# Shaping a minibinder for a rhodanese domain-containing protein

An arginine sat on a short strand of the target, between a pair of leucines and an aspartate, offering both a charged tip for salt bridges and a hydrocarbon stem for packing. The target was a rhodanese domain-containing protein from Alkalilimnicola ehrlichii, and its partner was a 64-residue minibinder. All structures and binding effects described here were predicted by computation, not measured at the bench.

Target sequence: MMRWLLAALALQFQLVAAAAGDPVWDYPHMNVAGYRVAHYRAPTPPTVPEGRRVDTAEVAKLVAQGDAVLVDVMPALLRDTGAGLSWIVLEERQHIPGSVWLPNVGLGQPEPEVVDWFERNLQQLTDGDQDRPLLFYCVSDCWMAWNAVRRAYRLGFRNLLWYAEGSDGWAAAGNETVAASPRPWLCRGG

Starting binder sequence: MSEEEREELEEIIDILEDLEEYLERGGKDPPSERPRGFKVKFPPFSYKEIVEYLKKKLEKLAKK

Computed backbone of the complex, before any changes:
Amino acid sequence: MMRWLLAALALQFQLVAAAAGDPVWDYPHMNVAGYRVAHYRAPTPPTVPEGRRVDTAEVAKLVAQGDAVLVDVMPALLRDTGAGLSWIVLEERQHIPGSVWLPNVGLGQPEPEVVDWFERNLQQLTDGDQDRPLLFYCVSDCWMAWNAVRRAYRLGFRNLLWYAEGSDGWAAAGNETVAASPRPWLCRGG
Amino acid sequence: MSEEEREELEEIIDILEDLEEYLERGGKDPPSERPRGFKVKFPPFSYKEIVEYLKKKLEKLAKK
């Protein structure tokens, strides 16, 4: 009886991984919750189950209309000073105008405080409207944006867009970029 | 020394102390999880990327 339960769990795990849309050869880098946890710059899948992939032309329309919340999820170092948490940016970053930069929300297993911070920021930026368009991106071939879409869905948000080409694709198309700074850790309605 | 310069040196020291501990543990790159007692979480950045950051920061301080 124990052997059959273990065999059933193993088969169910394989089916869940396949249903999540991840390539089978990429399986060792996904956790049981369905997040990527390593090799974040490997090629991404063509789609994300919880959202809609958009291209650069669609993103340009969203920027011009001003209706979507644009979320840059490029990672940064997180420092704990004892008095609080702060971001350390390793390289100066240019990103899409009007974006909010929320580092590390696309990690496969972020700190619980980062997940809470992500939820609070999304609630504030959407005014609690779970249907407000949310666009997630980082750079090209960046699983952190893919993870962030999945995480936002599990937090209750339902109008999720994935820009897989990211800031690289945006700049390569000749679009304007602006200097980026991480949103401050102190997530006060500002 | 200015307060800003002191804060930059404390940041560098925090990163270096945590990197030294990671190296003592024999890891190839800093772990994505922040071990207990560490001040800095290094998401999927290599030691090389972090060292390059520290070098640039120290070069800027040395020019003052």

That arginine, Arg79, formed a salt bridge with Asp14 in the binder's first helix. A binder loop ran alongside the target strand, with backbone hydrogen bonds from Lys39 to target Asp80 and from Lys41 to target Leu78. From the binder's second helix, Tyr53 rested against target Ile88 and Leu90.

Each design was built on, and compared with, the best one so far, called the baseline.

## Val40→Thr and Glu49→Met

Val40→Thr with Glu49→Met was worth a look, because it greatly improved predicted binding. In the binder loop, Val40 had packed against target Leu77, and the similarly shaped but more polar threonine met Arg79 as well. In the second helix, Glu49 had only grazed target Leu90, whereas methionine settled against Leu90 and Glu91.

A flexible, uncharged side chain plausibly suited a leucine and an acidic neighbor better than glutamate did, although neither mutation was tested alone. Contacts also shifted elsewhere: binder Glu33, for example, gained a hydrogen bond to target Gln109, while binder Pro44 left target Met144. This design became the baseline, carrying both mutations forward.

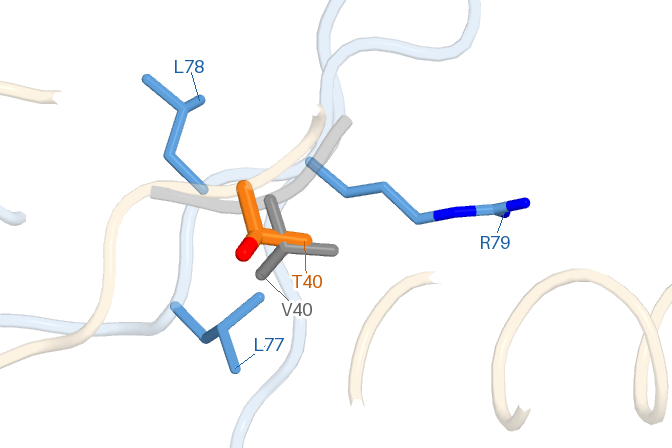
Val40→Thr beside target Leu77, Leu78 and Arg79, with the old side chain in gray, the new one in orange and target residues in blue. These views use one predicted model apiece and draw its polar contacts as dashes; the discussion ignores those that don't recur across predictions.

## Lys41→Arg and Ile50→Ser

What Lys41→Arg and Ile50→Ser produced was much weaker predicted binding, so the baseline stood. In the loop, arginine kept the backbone hydrogen bond to target Leu78 and added packing and a salt bridge to target Glu111. In the second helix, however, Ile50 had lain against target Leu77 and Leu90, which the small, polar serine scarcely reached. The lost hydrophobic contact may have outweighed the new charge pair.

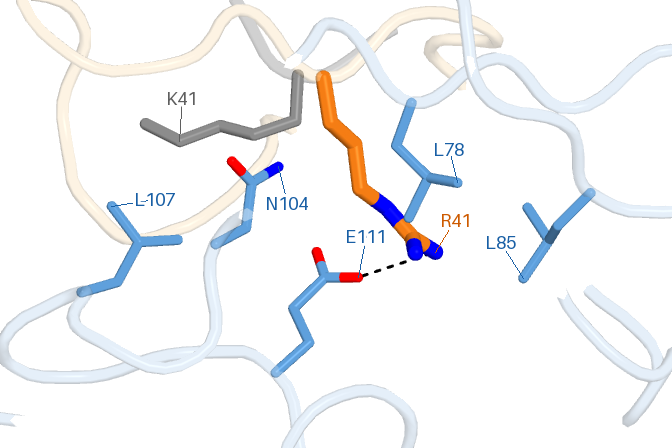
Lys41→Arg with target Leu78, Leu107 and Glu111.

## Glu11→Gln and Asp14→Trp

Calculations indicated that Glu11→Gln with Asp14→Trp strongly disfavored complex formation, and neither was kept. In the baseline's first helix, Glu11 lay against target Arg79 and Ile88, while Asp14 made the salt bridge to Arg79. The variant could not be placed reliably, so its contacts were unknown. Removing two negative charges beside an arginine was one likely cost.

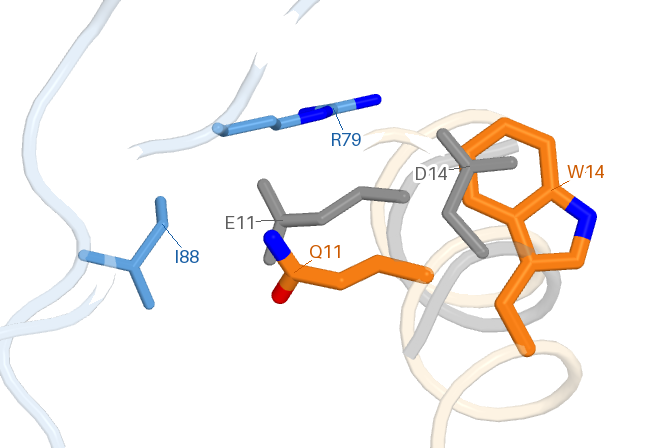
Glu11→Gln and Asp14→Trp beside target Arg79 and Ile88.

## Asp29→Glu

In the model, Asp29→Glu appeared to leave the binder about as good at binding the target as before. Aspartate at this loop position had no consistent contact, and the longer glutamate merely brushed target His39. Keeping the same charge at the fringe of the interface presumably changed little. The baseline retained Asp29.

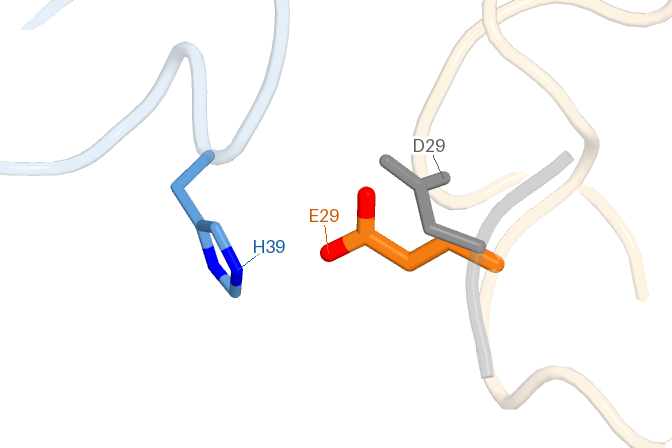
Asp29→Glu near target His39.

## Thr40→Glu and Lys41→Arg

With Thr40→Glu and Lys41→Arg, affinity was expected to fall sharply, and both were discarded. Binder Thr40 had touched target Leu77 and Arg79, next to the backbone pairing made by Lys41. No dependable arrangement emerged for the variant. A charged glutamate may have sat badly against the leucine, but Lys41→Arg had now appeared in two poor designs and could have contributed.

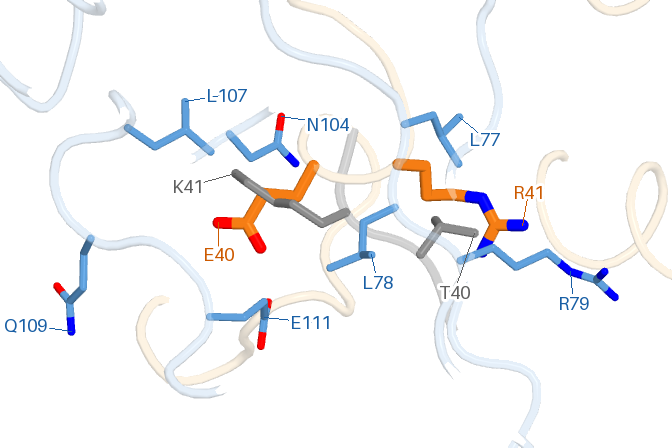
Thr40→Glu and Lys41→Arg, overlaid on the baseline's pose, with target Leu77, Leu78, Arg79 and Glu111.

## Ile15→Tyr and Lys41→Glu

The bottom line on Ile15→Tyr with Lys41→Glu was far poorer predicted binding. Ile15, in the first helix, had leaned on target Leu77, and binder Lys41 had paired with the backbone of target Leu78. The new complex was too uncertain to read. Tyrosine might have been too bulky, or glutamate might have been repelled by nearby target Glu111. The baseline was unchanged.

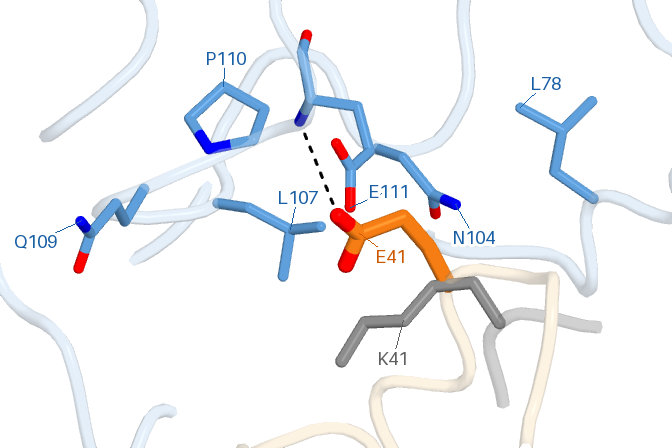
Lys41→Glu with target Leu78, Gln109 and Glu111.

## Glu33→Gln and Phe42→Leu

Glu33→Gln with Phe42→Leu merited a look, because it severely impaired modelled binding. In the binder loop, Gln33 still touched target Gln109 but lacked the hydrogen bond that glutamate had made. Leu42 hardly reached target Leu77, where the larger phenylalanine had rested.

The binder also shifted, with its Phe45 moving from target Arg41 toward Pro75 and Ala76. Either weakened contact might have let the loop slip, and neither mutation was retained.

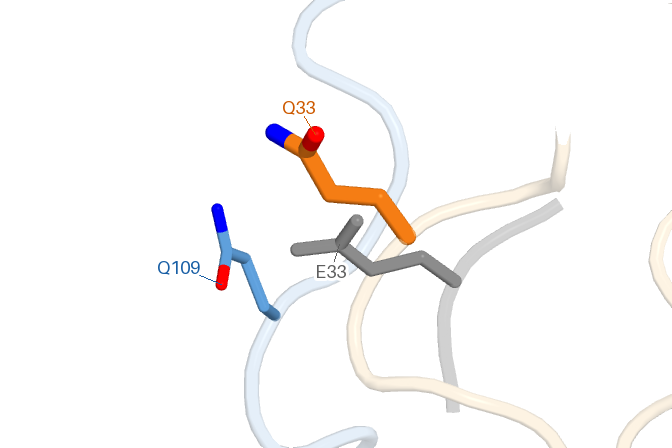
Glu33→Gln beside target Gln109.

## Ile15→Thr and Ser32→Tyr

What came of Ile15→Thr and Ser32→Tyr was far weaker computed binding, so both were dropped. Binder Ile15 had supplied hydrophobic contact with target Leu77, while Ser32, in the loop, had only skimmed target Val37 and Gln109. Without a trustworthy structure for the variant, the cause stayed open. Threonine offered less nonpolar surface, and tyrosine may have needed more room than was available.

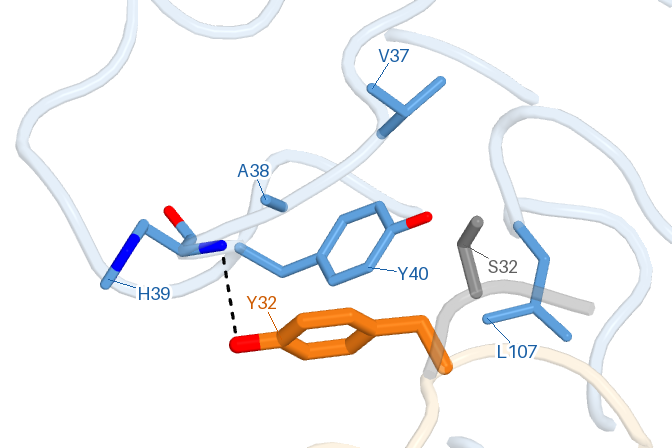
Ser32→Tyr near target Val37, His39 and Tyr40.

## Asp14→Phe and Ile50→Gly

According to the calculations, Asp14→Phe with Ile50→Gly heavily disfavored the complex, and the baseline held. The variant's position on the target was unresolved. Still, phenylalanine could not reproduce the salt bridge to target Arg79, and glycine had no side chain to cover target Leu77 and Leu90. Glycine also tends to destabilize helices, which may have added to the loss.

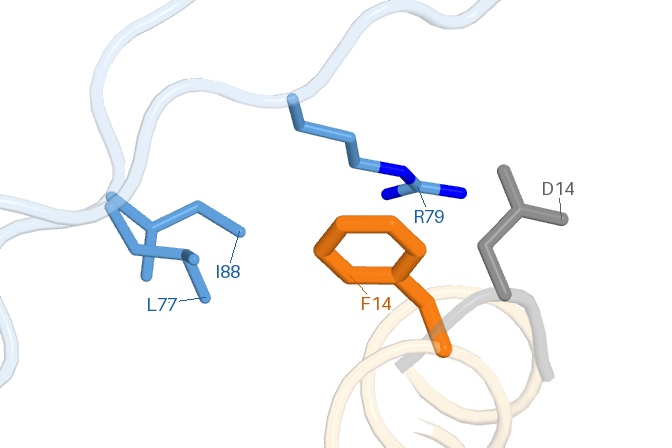
Asp14→Phe with target Leu77, Arg79 and Ile88.

## Glu11→Lys and Lys39→Arg

As modelled, Glu11→Lys and Lys39→Arg appeared to leave the binder worse at binding the target. Lys11 lay against target Arg79 and Ile88 just as glutamate had, and Arg39 preserved the loop's backbone hydrogen bond to target Asp80. The contacts therefore did not explain the decline, though a positive charge beside Arg79 was a reasonable suspect. Neither mutation went forward.

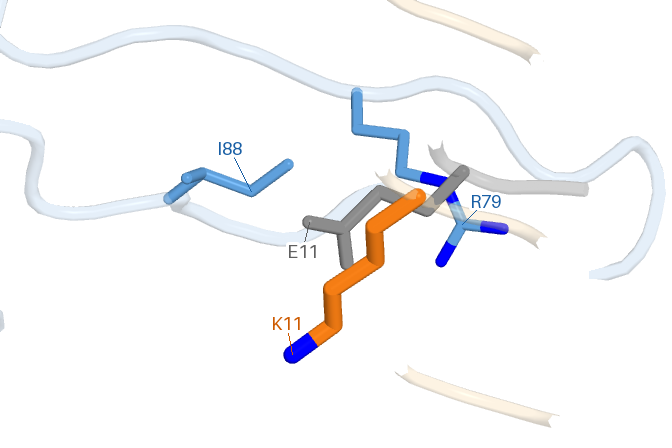
Glu11→Lys beside target Arg79 and Ile88.

## Glu11→Asp and Asp14→Thr

Given Glu11→Asp and Asp14→Thr, affinity was predicted to drop steeply, and the pair was set aside. Both original helix residues had engaged target Arg79, and the variant found no reliable placement. Aspartate kept the charge at position 11 but perhaps fell short of target Ile88, while threonine removed the charge needed for the salt bridge at position 14.

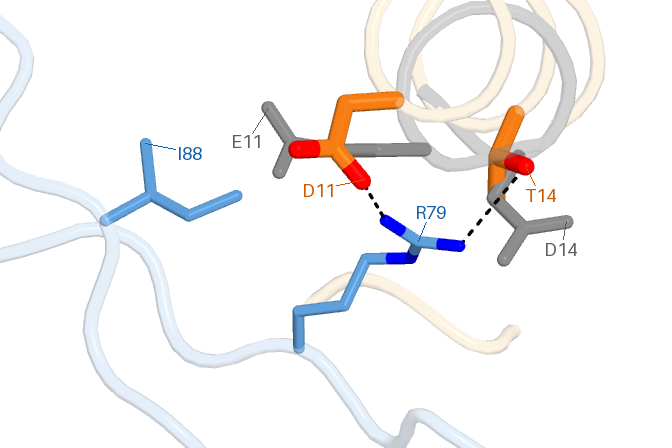
Glu11→Asp and Asp14→Thr with target Arg79 and Ile88.

## Lys39→Glu

The verdict on Lys39→Glu was much poorer predicted binding, so lysine stayed. This loop residue had bonded to target Asp80 through its backbone, which glutamate could in principle also do, yet the variant could not be positioned with confidence. Repulsion from Asp80 was a plausible reason. As a lone mutation, it showed that a side chain could matter even where the evident contact belonged to the backbone.

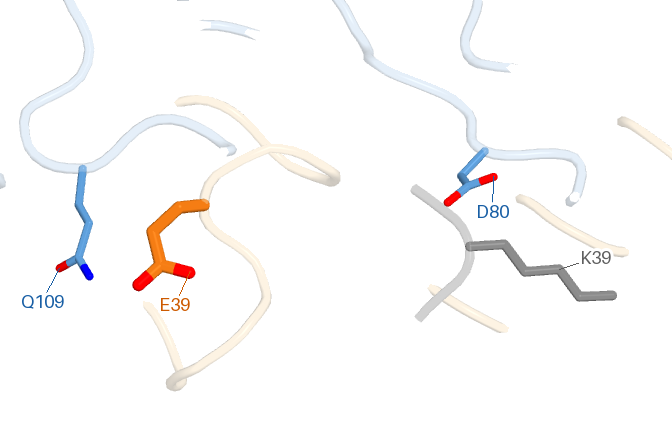
Lys39→Glu, overlaid on the baseline's pose, with target Asp80 and Gln109.

## Glu11→Gln and Pro43→Val

Glu11→Gln with Pro43→Val deserved a look, because it impaired predicted binding. Gln11 maintained the helix's contacts with target Arg79 and Ile88. In the loop, Pro43 had nestled among target Pro75, Ala76, Leu77 and Leu90, whereas valine only brushed Tyr40 and Leu107.

Binder Met49 also lost target Leu90 and Glu91, although Lys41 gained a salt bridge to target Glu111. Proline's rigid ring may have held the loop against this hydrophobic patch, but the lost charge at position 11 could also have mattered. The baseline remained in place.

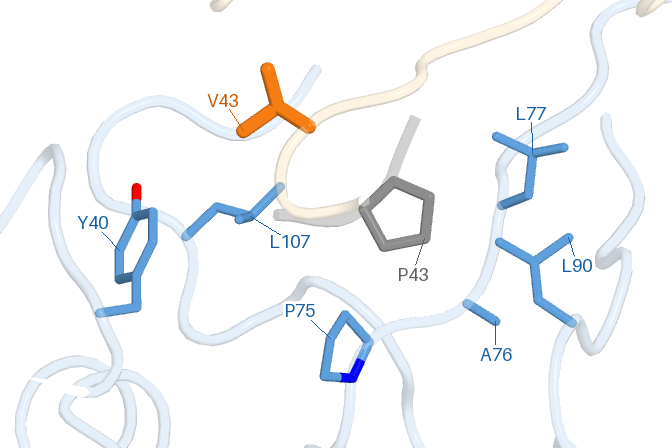
Pro43→Val among target Tyr40, Pro75, Ala76, Leu77, Leu90 and Leu107.

## Phe45→Ile

What Phe45→Ile yielded was much weaker modelled binding, and it was rejected. In the baseline, this loop phenylalanine lay against target Arg41, whereas isoleucine met target Leu90. Farther away, binder Glu33 lost its hold on target Gln109, and binder Arg34 lost its salt bridge to target Glu111. Flat aromatic rings pack well against arginine, so this one may have helped to seat the whole loop.

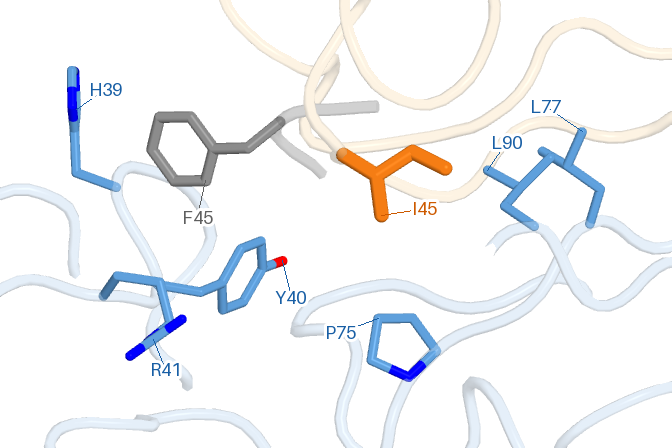
Phe45→Ile with target Arg41, Pro75 and Leu90.

## Glu11→Phe and Arg34→His

Calculations showed Glu11→Phe with Arg34→His to be strongly unfavorable to complex formation. From the binder loop, Arg34 had formed salt bridges to target Asp80 and Glu111, but the shorter, mostly neutral histidine only grazed Glu111. Phe11 still met target Arg79 and Ile88, yet binder Asp14 lost its salt bridge to Arg79. Losing these charge pairs probably accounted for much of the decline, and neither mutation was adopted.

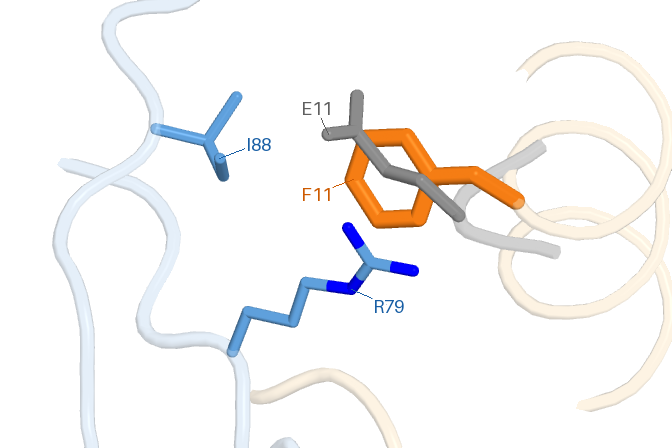
Glu11→Phe beside target Arg79 and Ile88.

## Ile50→Val

In the model, Ile50→Val appeared to leave the binder better at binding the target. Isoleucine in the second helix had touched target Leu77 and Leu90, while valine, one carbon smaller, kept only Leu90. The contacts alone did not explain the gain, though a compact hydrophobic side chain may have fitted more comfortably. This design became the baseline.

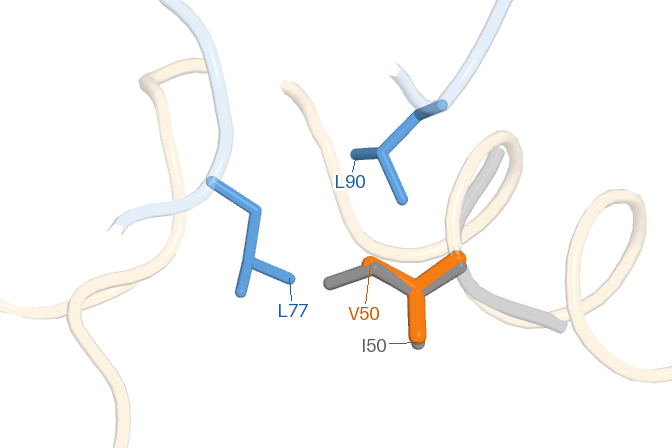
Ile50→Val beside target Leu77 and Leu90.

## What this target wanted from a binder

The best design overall combined Val40→Thr, Glu49→Met and Ile50→Val, and was predicted to bind far better than the starting binder, with a confidently modelled interface.

Final binder sequence: MSEEEREELEEIIDILEDLEEYLERGGKDPPSERPRGFKTKFPPFSYKMVVEYLKKKLEKLAKK

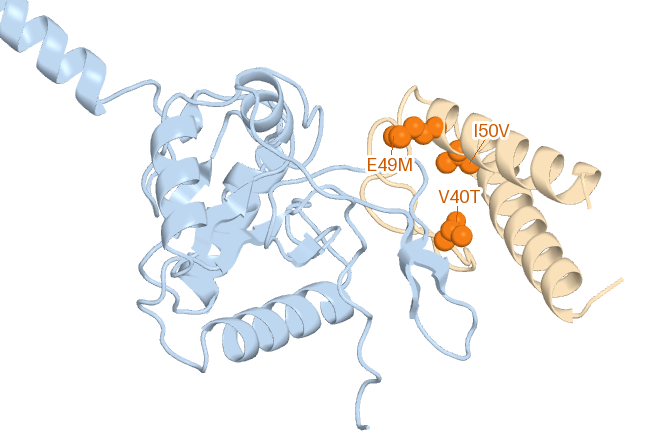
The whole final complex, with the target in pale blue, the binder in pale orange and the side chains that differ from the start as orange spheres.

The predictions favored a binder loop paired with the target strand through the backbones of Lys39 and Lys41, with packing around target Leu77, Ile88 and Leu90. That packing came from Thr40, Phe42 and Pro43 in the loop and from Ile15, Met49, Val50 and Tyr53 in the helices. Single mutations supported an aromatic ring at binder position 45, against target Arg41, and valine over isoleucine at position 50.

Around this core, the models preferred complementary polar groups: acidic binder residues at 11 and 14 beside target Arg79, arginine at 34 for target Asp80 and Glu111, and glutamate at 33 for target Gln109. These preferences came from paired mutations and were less certain individually.

The predictions argued most directly against glutamate at binder position 39 and isoleucine at 45. More tentatively, they discouraged acidic residues at 40 and 41, replacing Asp14, Ile15 or Pro43, and shrinking position 50 as far as serine or glycine.